The target is a glyoxalase/fosfomycin resistance/dioxygenase domain-containing protein from Verticillium.

Target sequence: MSTKPTFFINASTSSPEEAKVFYTALGFTPAEWCDVPTTKALILPAPNEKICLMIHAVDCFKKFIPPDATVADTAKTNETLLTIAVNSRDEVDALLAKAVAAGGKSDPYTMKDHGAEMGMYVRSFTDLDGHLWEAFFMDWQKTE

Starting nanobody, numbered sequentially along the chain: EVQLVESGGGLVQAGGSLRLSCVASGITLSEFLNAWYRQPPGNERDWVATIFRTIPYYADSVKGRFTVSRDNAKNTLYLQMNSLEPEDTATYYCWDLINEIWGQGTLVTVSS

The two are predicted to dock like this:
């Protein structure tokens, strides 16, 4: 069943076209109703198809924020960490491999054994603009 | 009783203009994301224009000729179509993403 997005994340990018290539490589689906030079609508891969990343060129993104606000430089500052739950450790590693192959950075920081005794497996990456993502899997078999 | 109804289609000569209206009844347009699509005879439905909040976006084939807008007081989405060409001939549909509803369509025929 195809589900329309009902949750939208709006972020800025230096290059909507390069961002489209990056996220498509990660399994995001570009939505036809917004695939233009200034903005890409990118639907998250299953099972998260209700979530759409709207990624805008900086000048377009400024139209969505107060006139006196500035756009964050995500290469140097971070406000948001976005986490995608996946179904296995292999899927975590596969997503990270896709991110690196598409030009992102894997594991920009490491928190060894974070949640491991609870069965959690987490890795992080950045996109081309420095936006922070995590891929996460909870292995319920490791908890009693 | 919840519906979107398009109007304003018809026969027009190439180079002419038409203004399509999409009136919502039984619901309020979401004011978040609305779009126009069109289906040329014998072809698949194609995206034409989107208005996301207040920002318009256009397919390359209509950019510079078509303008999408929304009038919240009238609960209406508009498509102003200028410099019409025969390849613009299609049934035009409006769409509201949040309410997950399509209009019934209005036929535009552009003669050469």
């Amino acid at each position: 069943m195809s589900t329309k997005p009902t949750f939208f994340i709006n972020a800025s990018t230096s290059s909507p076209e390069e961002a489209k290539v990056f996220y498509t490589a990660l399994g995001f689906t570009p939505a036809e109703w917004c695939d233009v030079p200034t903005t890409k609508a990118l639907i998250l891969p299953a099972p998260n198809e209700k979530i759409c990343l709207m990624i805008h060129a900086v000048d377009c993104f400024k139209k969505f924020i107060p006139p006196d606000a500035t756009v964050a430089d995500t290469a140097k500052t971070n406000e948001t960490l976005l986490t995608i739950a996946v179904n296995s450790r292999d899927e975590v590693d596969a997503l990270l491999a896709k991110a690196v192959a598409a030009g992102g950075k894997s594991d920009p920081y490491t928190m060894k054994d974070h949640g491991a005794e609870m069965g959690m497996y987490v890795r992080s990456f950045t996109d081309l603009d420095g936006h922070l993502w995590e891929a996460f899997f909870m292995d319920w078999q490791k908890t009693e | 009783e919840v519906q979107l109804v398009e109007s304003g289609g018809g026969l027009v000569q190439a180079g002419g203009s038409l203004r399509l209206s999409c009136v919502a009844s039984g619901i309020t347009l979401s004011e978040f994301l609305n779009a126009w699509y069109r289906q040329p005879p014998g072809n698949e439905r194609d995206w034409v224009a989107t208005i996301f909040r207040t920002i318009p976006y256009y397919a390359d084939s209509v950019k510079g000729r078509f303008t999408v807008s929304r009038d919240n007081a009238k609960n209406t989405l508009y498509l102003q179509m200028n410099s019409l060409e025969p390849e613009d001939t299609a049934t035009y549909y409006c769409w509201d993403l949040i309410n997950e509803i399509w209009g019934q369509g209005t036929l535009v025929t552009v003669s050469s």

All structures here are models, and every effect on binding is predicted from them rather than measured.

## Design 1: L33E and F52M

With L33E in CDR1 and F52M in CDR2, the nanobody badly underperforms the starting sequence in silico. No reliable pose emerges to inspect. Originally, L33 lies against target F8 and W33, and F52 against target N10, M54 and F64. Placing a charge beside aromatic rings or giving up the ring at 52 could each be costly.

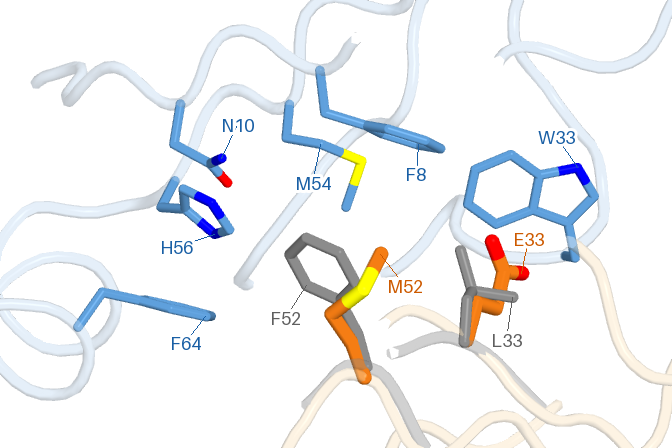
F52M and L33E laid onto the parent's pose near target F8, W33, M54 and F64, with old side chains gray, new ones orange and target residues blue. Here and below, any dashes link polar atoms that lie close in one sampled model; the text follows the consensus of the predictions, so the two can differ.

## Design 2: F32L and L97E

Pairing F32L in CDR1 with L97E in CDR3 also underperforms in silico. Leucine 32 still meets target F8, but glutamate 97 trades target P5 and W33 for K4, and binder W95 loses the target tryptophan too. A nearby lysine may be poor compensation for lost nonpolar contact, although F32L could share the blame.

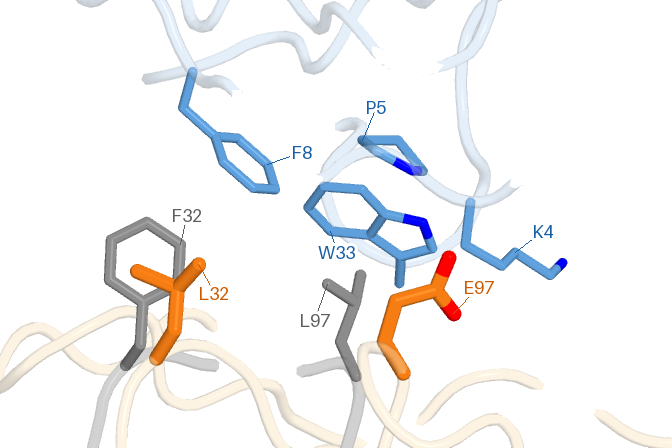
L97E and F32L with target K4, P5, F8 and W33.

## Design 3: I55V and Y57F

The CDR2 edits I55V and Y57F outperform the start in silico and give a new parent sequence. Valine keeps isoleucine's contacts with the target's helical K63 and F64. Phenylalanine gives up a hydrogen bond to target T39, yet still touches C34, V36 and T39 and adds C60. This largely nonpolar patch seems not to need the hydroxyl, though neither edit is tested alone.

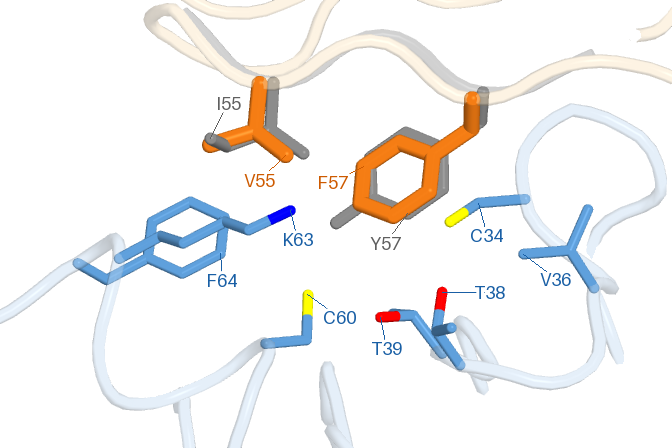
Y57F and I55V with target C34, V36, T39, C60, K63 and F64.

## Design 4: F52Y

F52Y outperforms the parent sequence in silico and is carried forward. The ring stays against target N10, M54 and F64, while the tyrosine adds a hydrogen bond to N10 and contact with H56. The hydroxyl probably pays off because it finds a polar partner without sacrificing the ring's packing.

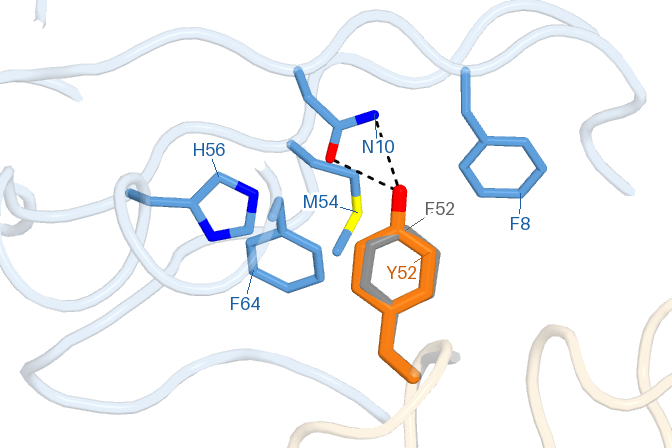
F52Y with target N10, M54, H56 and F64.

## Design 5: L97H

L97H comes out level with the parent sequence in silico and is not kept. Leucine here touches only target W33; histidine instead reaches K4, P5 and F8 and hydrogen bonds to the P5 backbone. Meanwhile, binder Y37 loses its packing against target E32, and binder W95 loses target W33, so gains and losses may cancel.

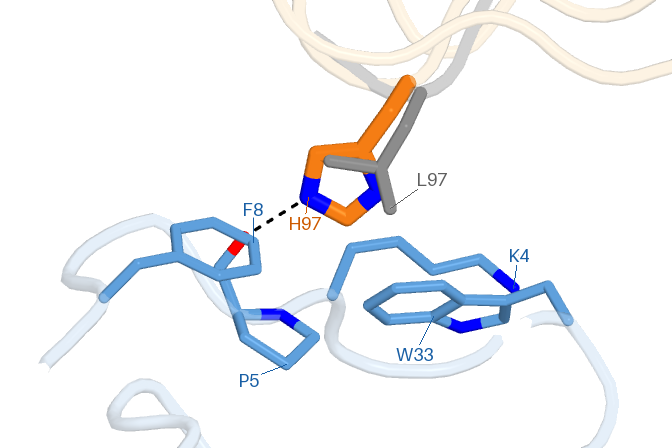
L97H with target K4, P5, F8 and W33.

## Design 6: Y52H

Y52H underperforms the parent sequence by a wide margin in silico. Histidine holds on to target M54 and F64 but loses H56 and all contact with N10, hydrogen bond included. The smaller, more polar ring apparently cannot span this site.

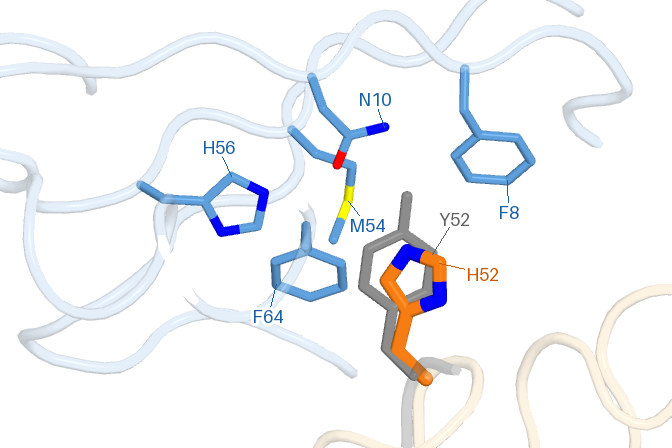
Y52H with target N10, M54, H56 and F64.

## Design 7: Y58M

Y58M, in CDR2, makes no appreciable difference in silico, and tyrosine stays. Both side chains merely graze target V36, so there is little interaction to lose.

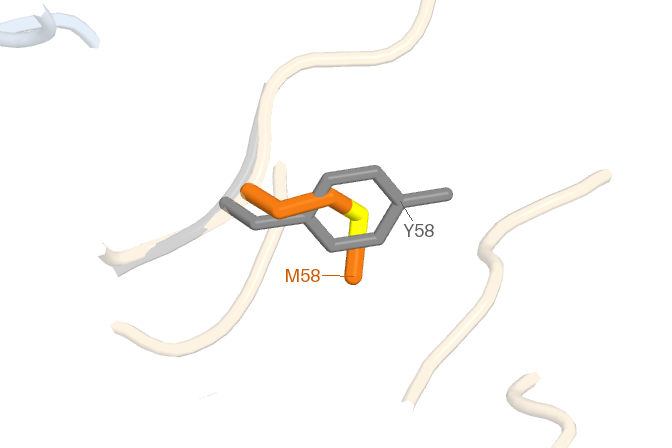
Y58M, with no target residue close enough to draw.

## Design 8: L33W and L97I

Together, L33W and L97I heavily underperform the parent sequence in silico. Both leucines contact target W33 in the parent, and the variant has no dependable pose. A bulky indole at binder position 33 could crowd that tryptophan, or branching near the backbone at 97 could disturb the fit.

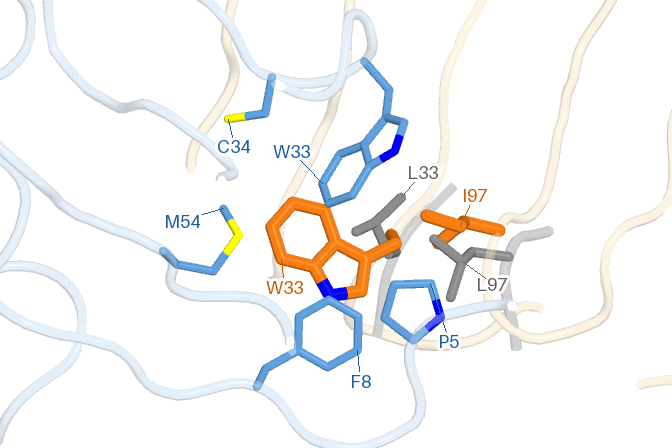
L33W and L97I with target P5, F8 and W33.

## Design 9: F32L and F57I

In silico, the combination of F32L and F57I underperforms sharply. Leucine 32 again keeps target F8, but isoleucine 57 retains only C34 and V36, dropping T39 and C60. Binder Y52 also loses packing against target N10, and binder V55 against K63. This suggests that the ring at 57 helps seat all of CDR2, though F32L may contribute.

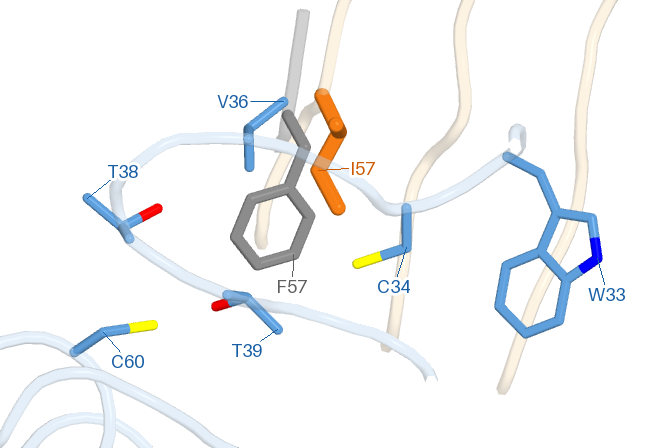
F57I with target C34, V36, T39 and C60.

## Design 10: Y52N

Y52N leaves a design that greatly underperforms the parent sequence in silico. Of the tyrosine's partners, target N10, M54, H56 and F64, asparagine reaches only F64. As with histidine, the ability to hydrogen bond seems of little use without the length and nonpolar surface to fill the site.

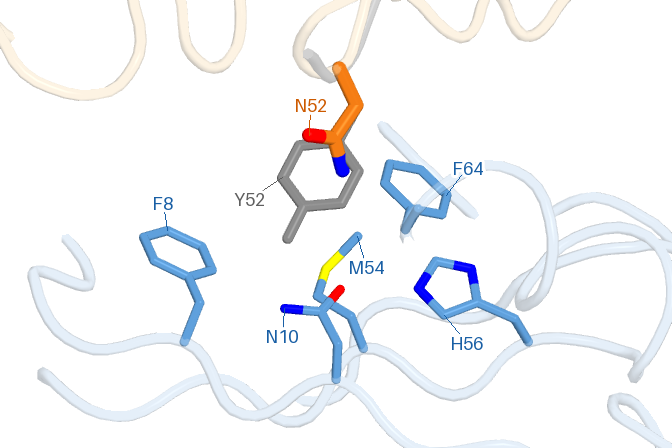
Y52N with target N10, M54, H56 and F64.

## Design 11: Y58W

With Y58W, performance in silico is essentially unchanged, and the edit is dropped. Even tryptophan only brushes target V36, as tyrosine does, consistent with a position at the fringe of the interface.

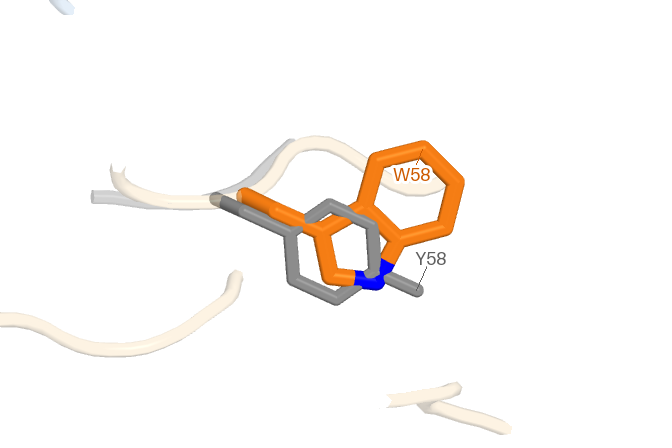
Y58W, with no target residue near enough to show.

## Design 12: I98N

The CDR3 edit I98N ties with the parent sequence in silico and is set aside. The backbone hydrogen bond to target K4 moves from binder residue 98 to N99, leaving asparagine 98 only glancing contact. Binder T50 gains packing against target W33 as W95 and L97 lose it. The contacts appear reshuffled without net benefit.

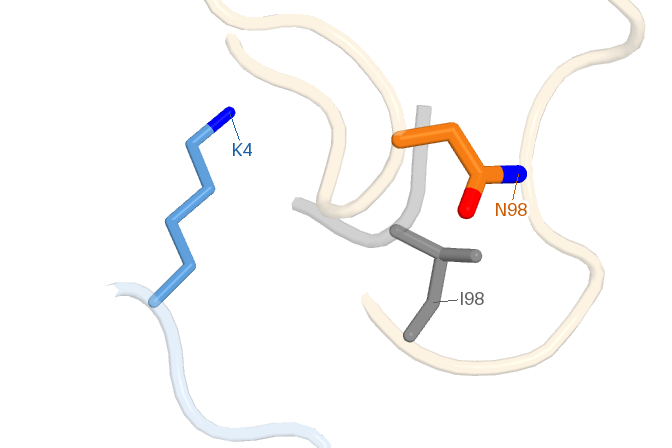
I98N beside target K4.

## Design 13: L97H and E100D

L97H combined with E100D, both in CDR3, outperforms the parent sequence in silico and replaces it. Histidine again exchanges target W33 for K4, P5, F8 and the P5 backbone hydrogen bond, while aspartate stays against K4 as glutamate did. This time binder Y37 and W95 keep their contacts, and T50 gains packing against target W33. Since L97H alone is neutral, E100D makes the difference in this background, perhaps because the shorter acid accommodates the histidine better.

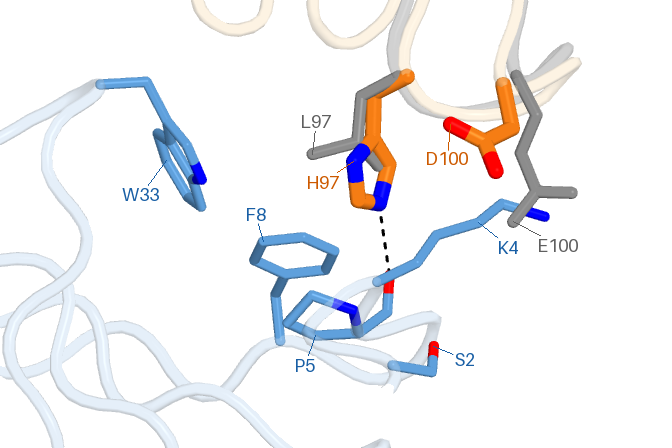
L97H and E100D with target K4, P5, F8 and W33.

## Design 14: F57V and I98V

The design carrying F57V and I98V falls far behind the new parent sequence in silico. Valine 57 keeps only target V36, losing C34, T39 and C60. Valine 98 makes no persistent contact, so the backbone hydrogen bond to target K4 goes too. Binder Y52 picks up target H56, evidently too little to compensate. Shrinking 57 is a likely cause, but is not isolated.

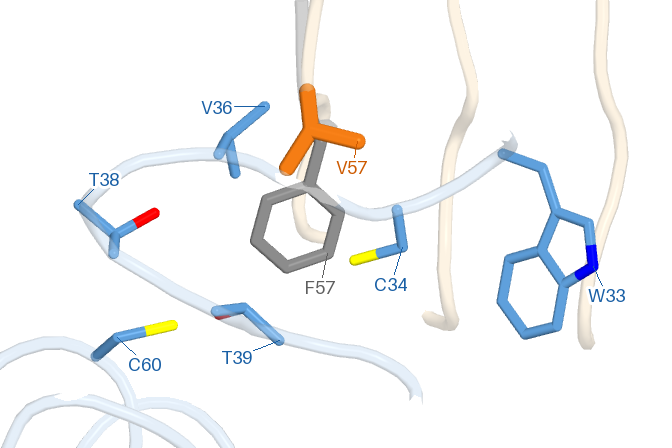
F57V with target C34, V36, T39 and C60.

## Design 15: L33F and F57L

L33F with F57L underperforms severely in silico. The models give no trustworthy pose, so only the parent's contacts offer clues. Phenylalanine may be too large where L33 meets target F8 and W33, and leucine may not cover target C34, V36, T39 and C60 as F57 does.

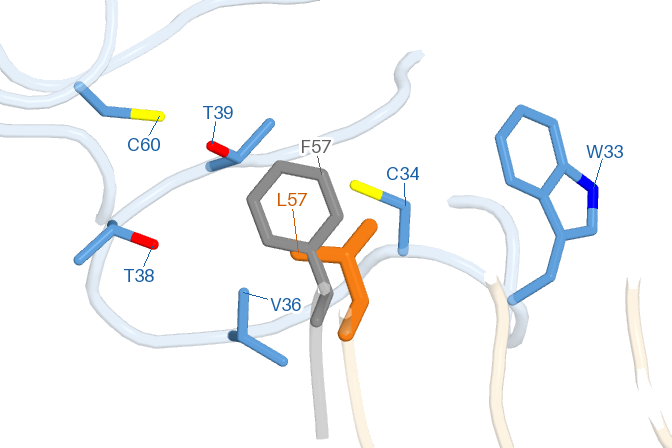
F57L with target C34, V36, T39 and C60.

## Design 16: F32Y and D100R

F32Y and D100R produce a design that substantially underperforms the parent sequence in silico. Tyrosine 32 keeps target F8. Arginine 100 stays beside target K4 and adds hydrogen bonds to the side chain and backbone of S2. However, binder Y37 loses its hydrogen bond to target E32, and W95 loses target W33. Positive charge beside a lysine may shift the pose, though the new hydroxyl at 32 could also be responsible.

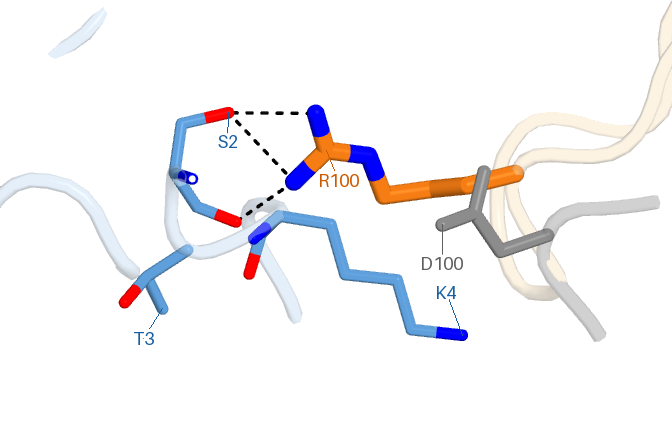
D100R with target S2, T3 and K4.

## What the predictions favor

Design 13 is the best overall. It carries F52Y, I55V, Y57F, L97H and E100D, and far outperforms the starting nanobody in silico, with a confidently modelled interface.

Final sequence: EVQLVESGGGLVQAGGSLRLSCVASGITLSEFLNAWYRQPPGNERDWVATIYRTVPFYADSVKGRFTVSRDNAKNTLYLQMNSLEPEDTATYYCWDHINDIWGQGTLVTVSS

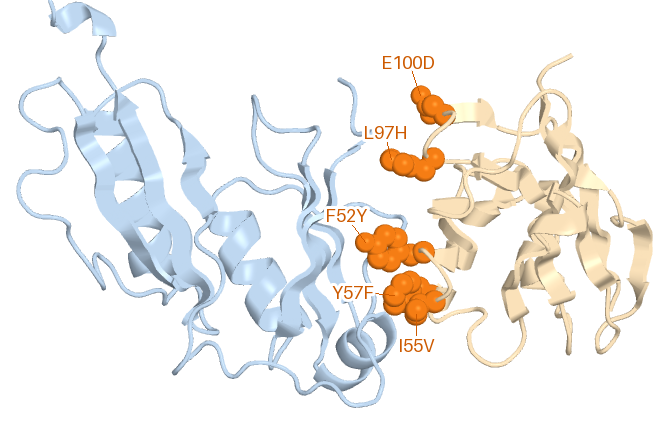
The final complex, with the target pale blue, the binder pale orange and side chains that differ from the start as orange spheres.

The predictions favor two large rings in the binder's CDR2: tyrosine at 52, covering target F8, M54 and F64 while hydrogen bonding to N10, and phenylalanine at 57, against target C34, V36, T39 and C60. Valine suffices at 55, while 58 tolerates substitution without gain.

Target W33 is surrounded by binder L33, W47, T50 and W95, with binder F32 against target F8 and framework Y37 hydrogen bonded to target E32. These are best preserved: every design altering 32 or 33 underperforms in silico, though always alongside another edit.

Near the target's N-terminus, the models favor histidine at 97 together with aspartate at 100, and I98 supplies a backbone hydrogen bond to target K4. They argue against small polar residues at 52 and, less directly, against aliphatic residues at 57, charge or extra bulk at 33, glutamate at 97 and arginine at 100.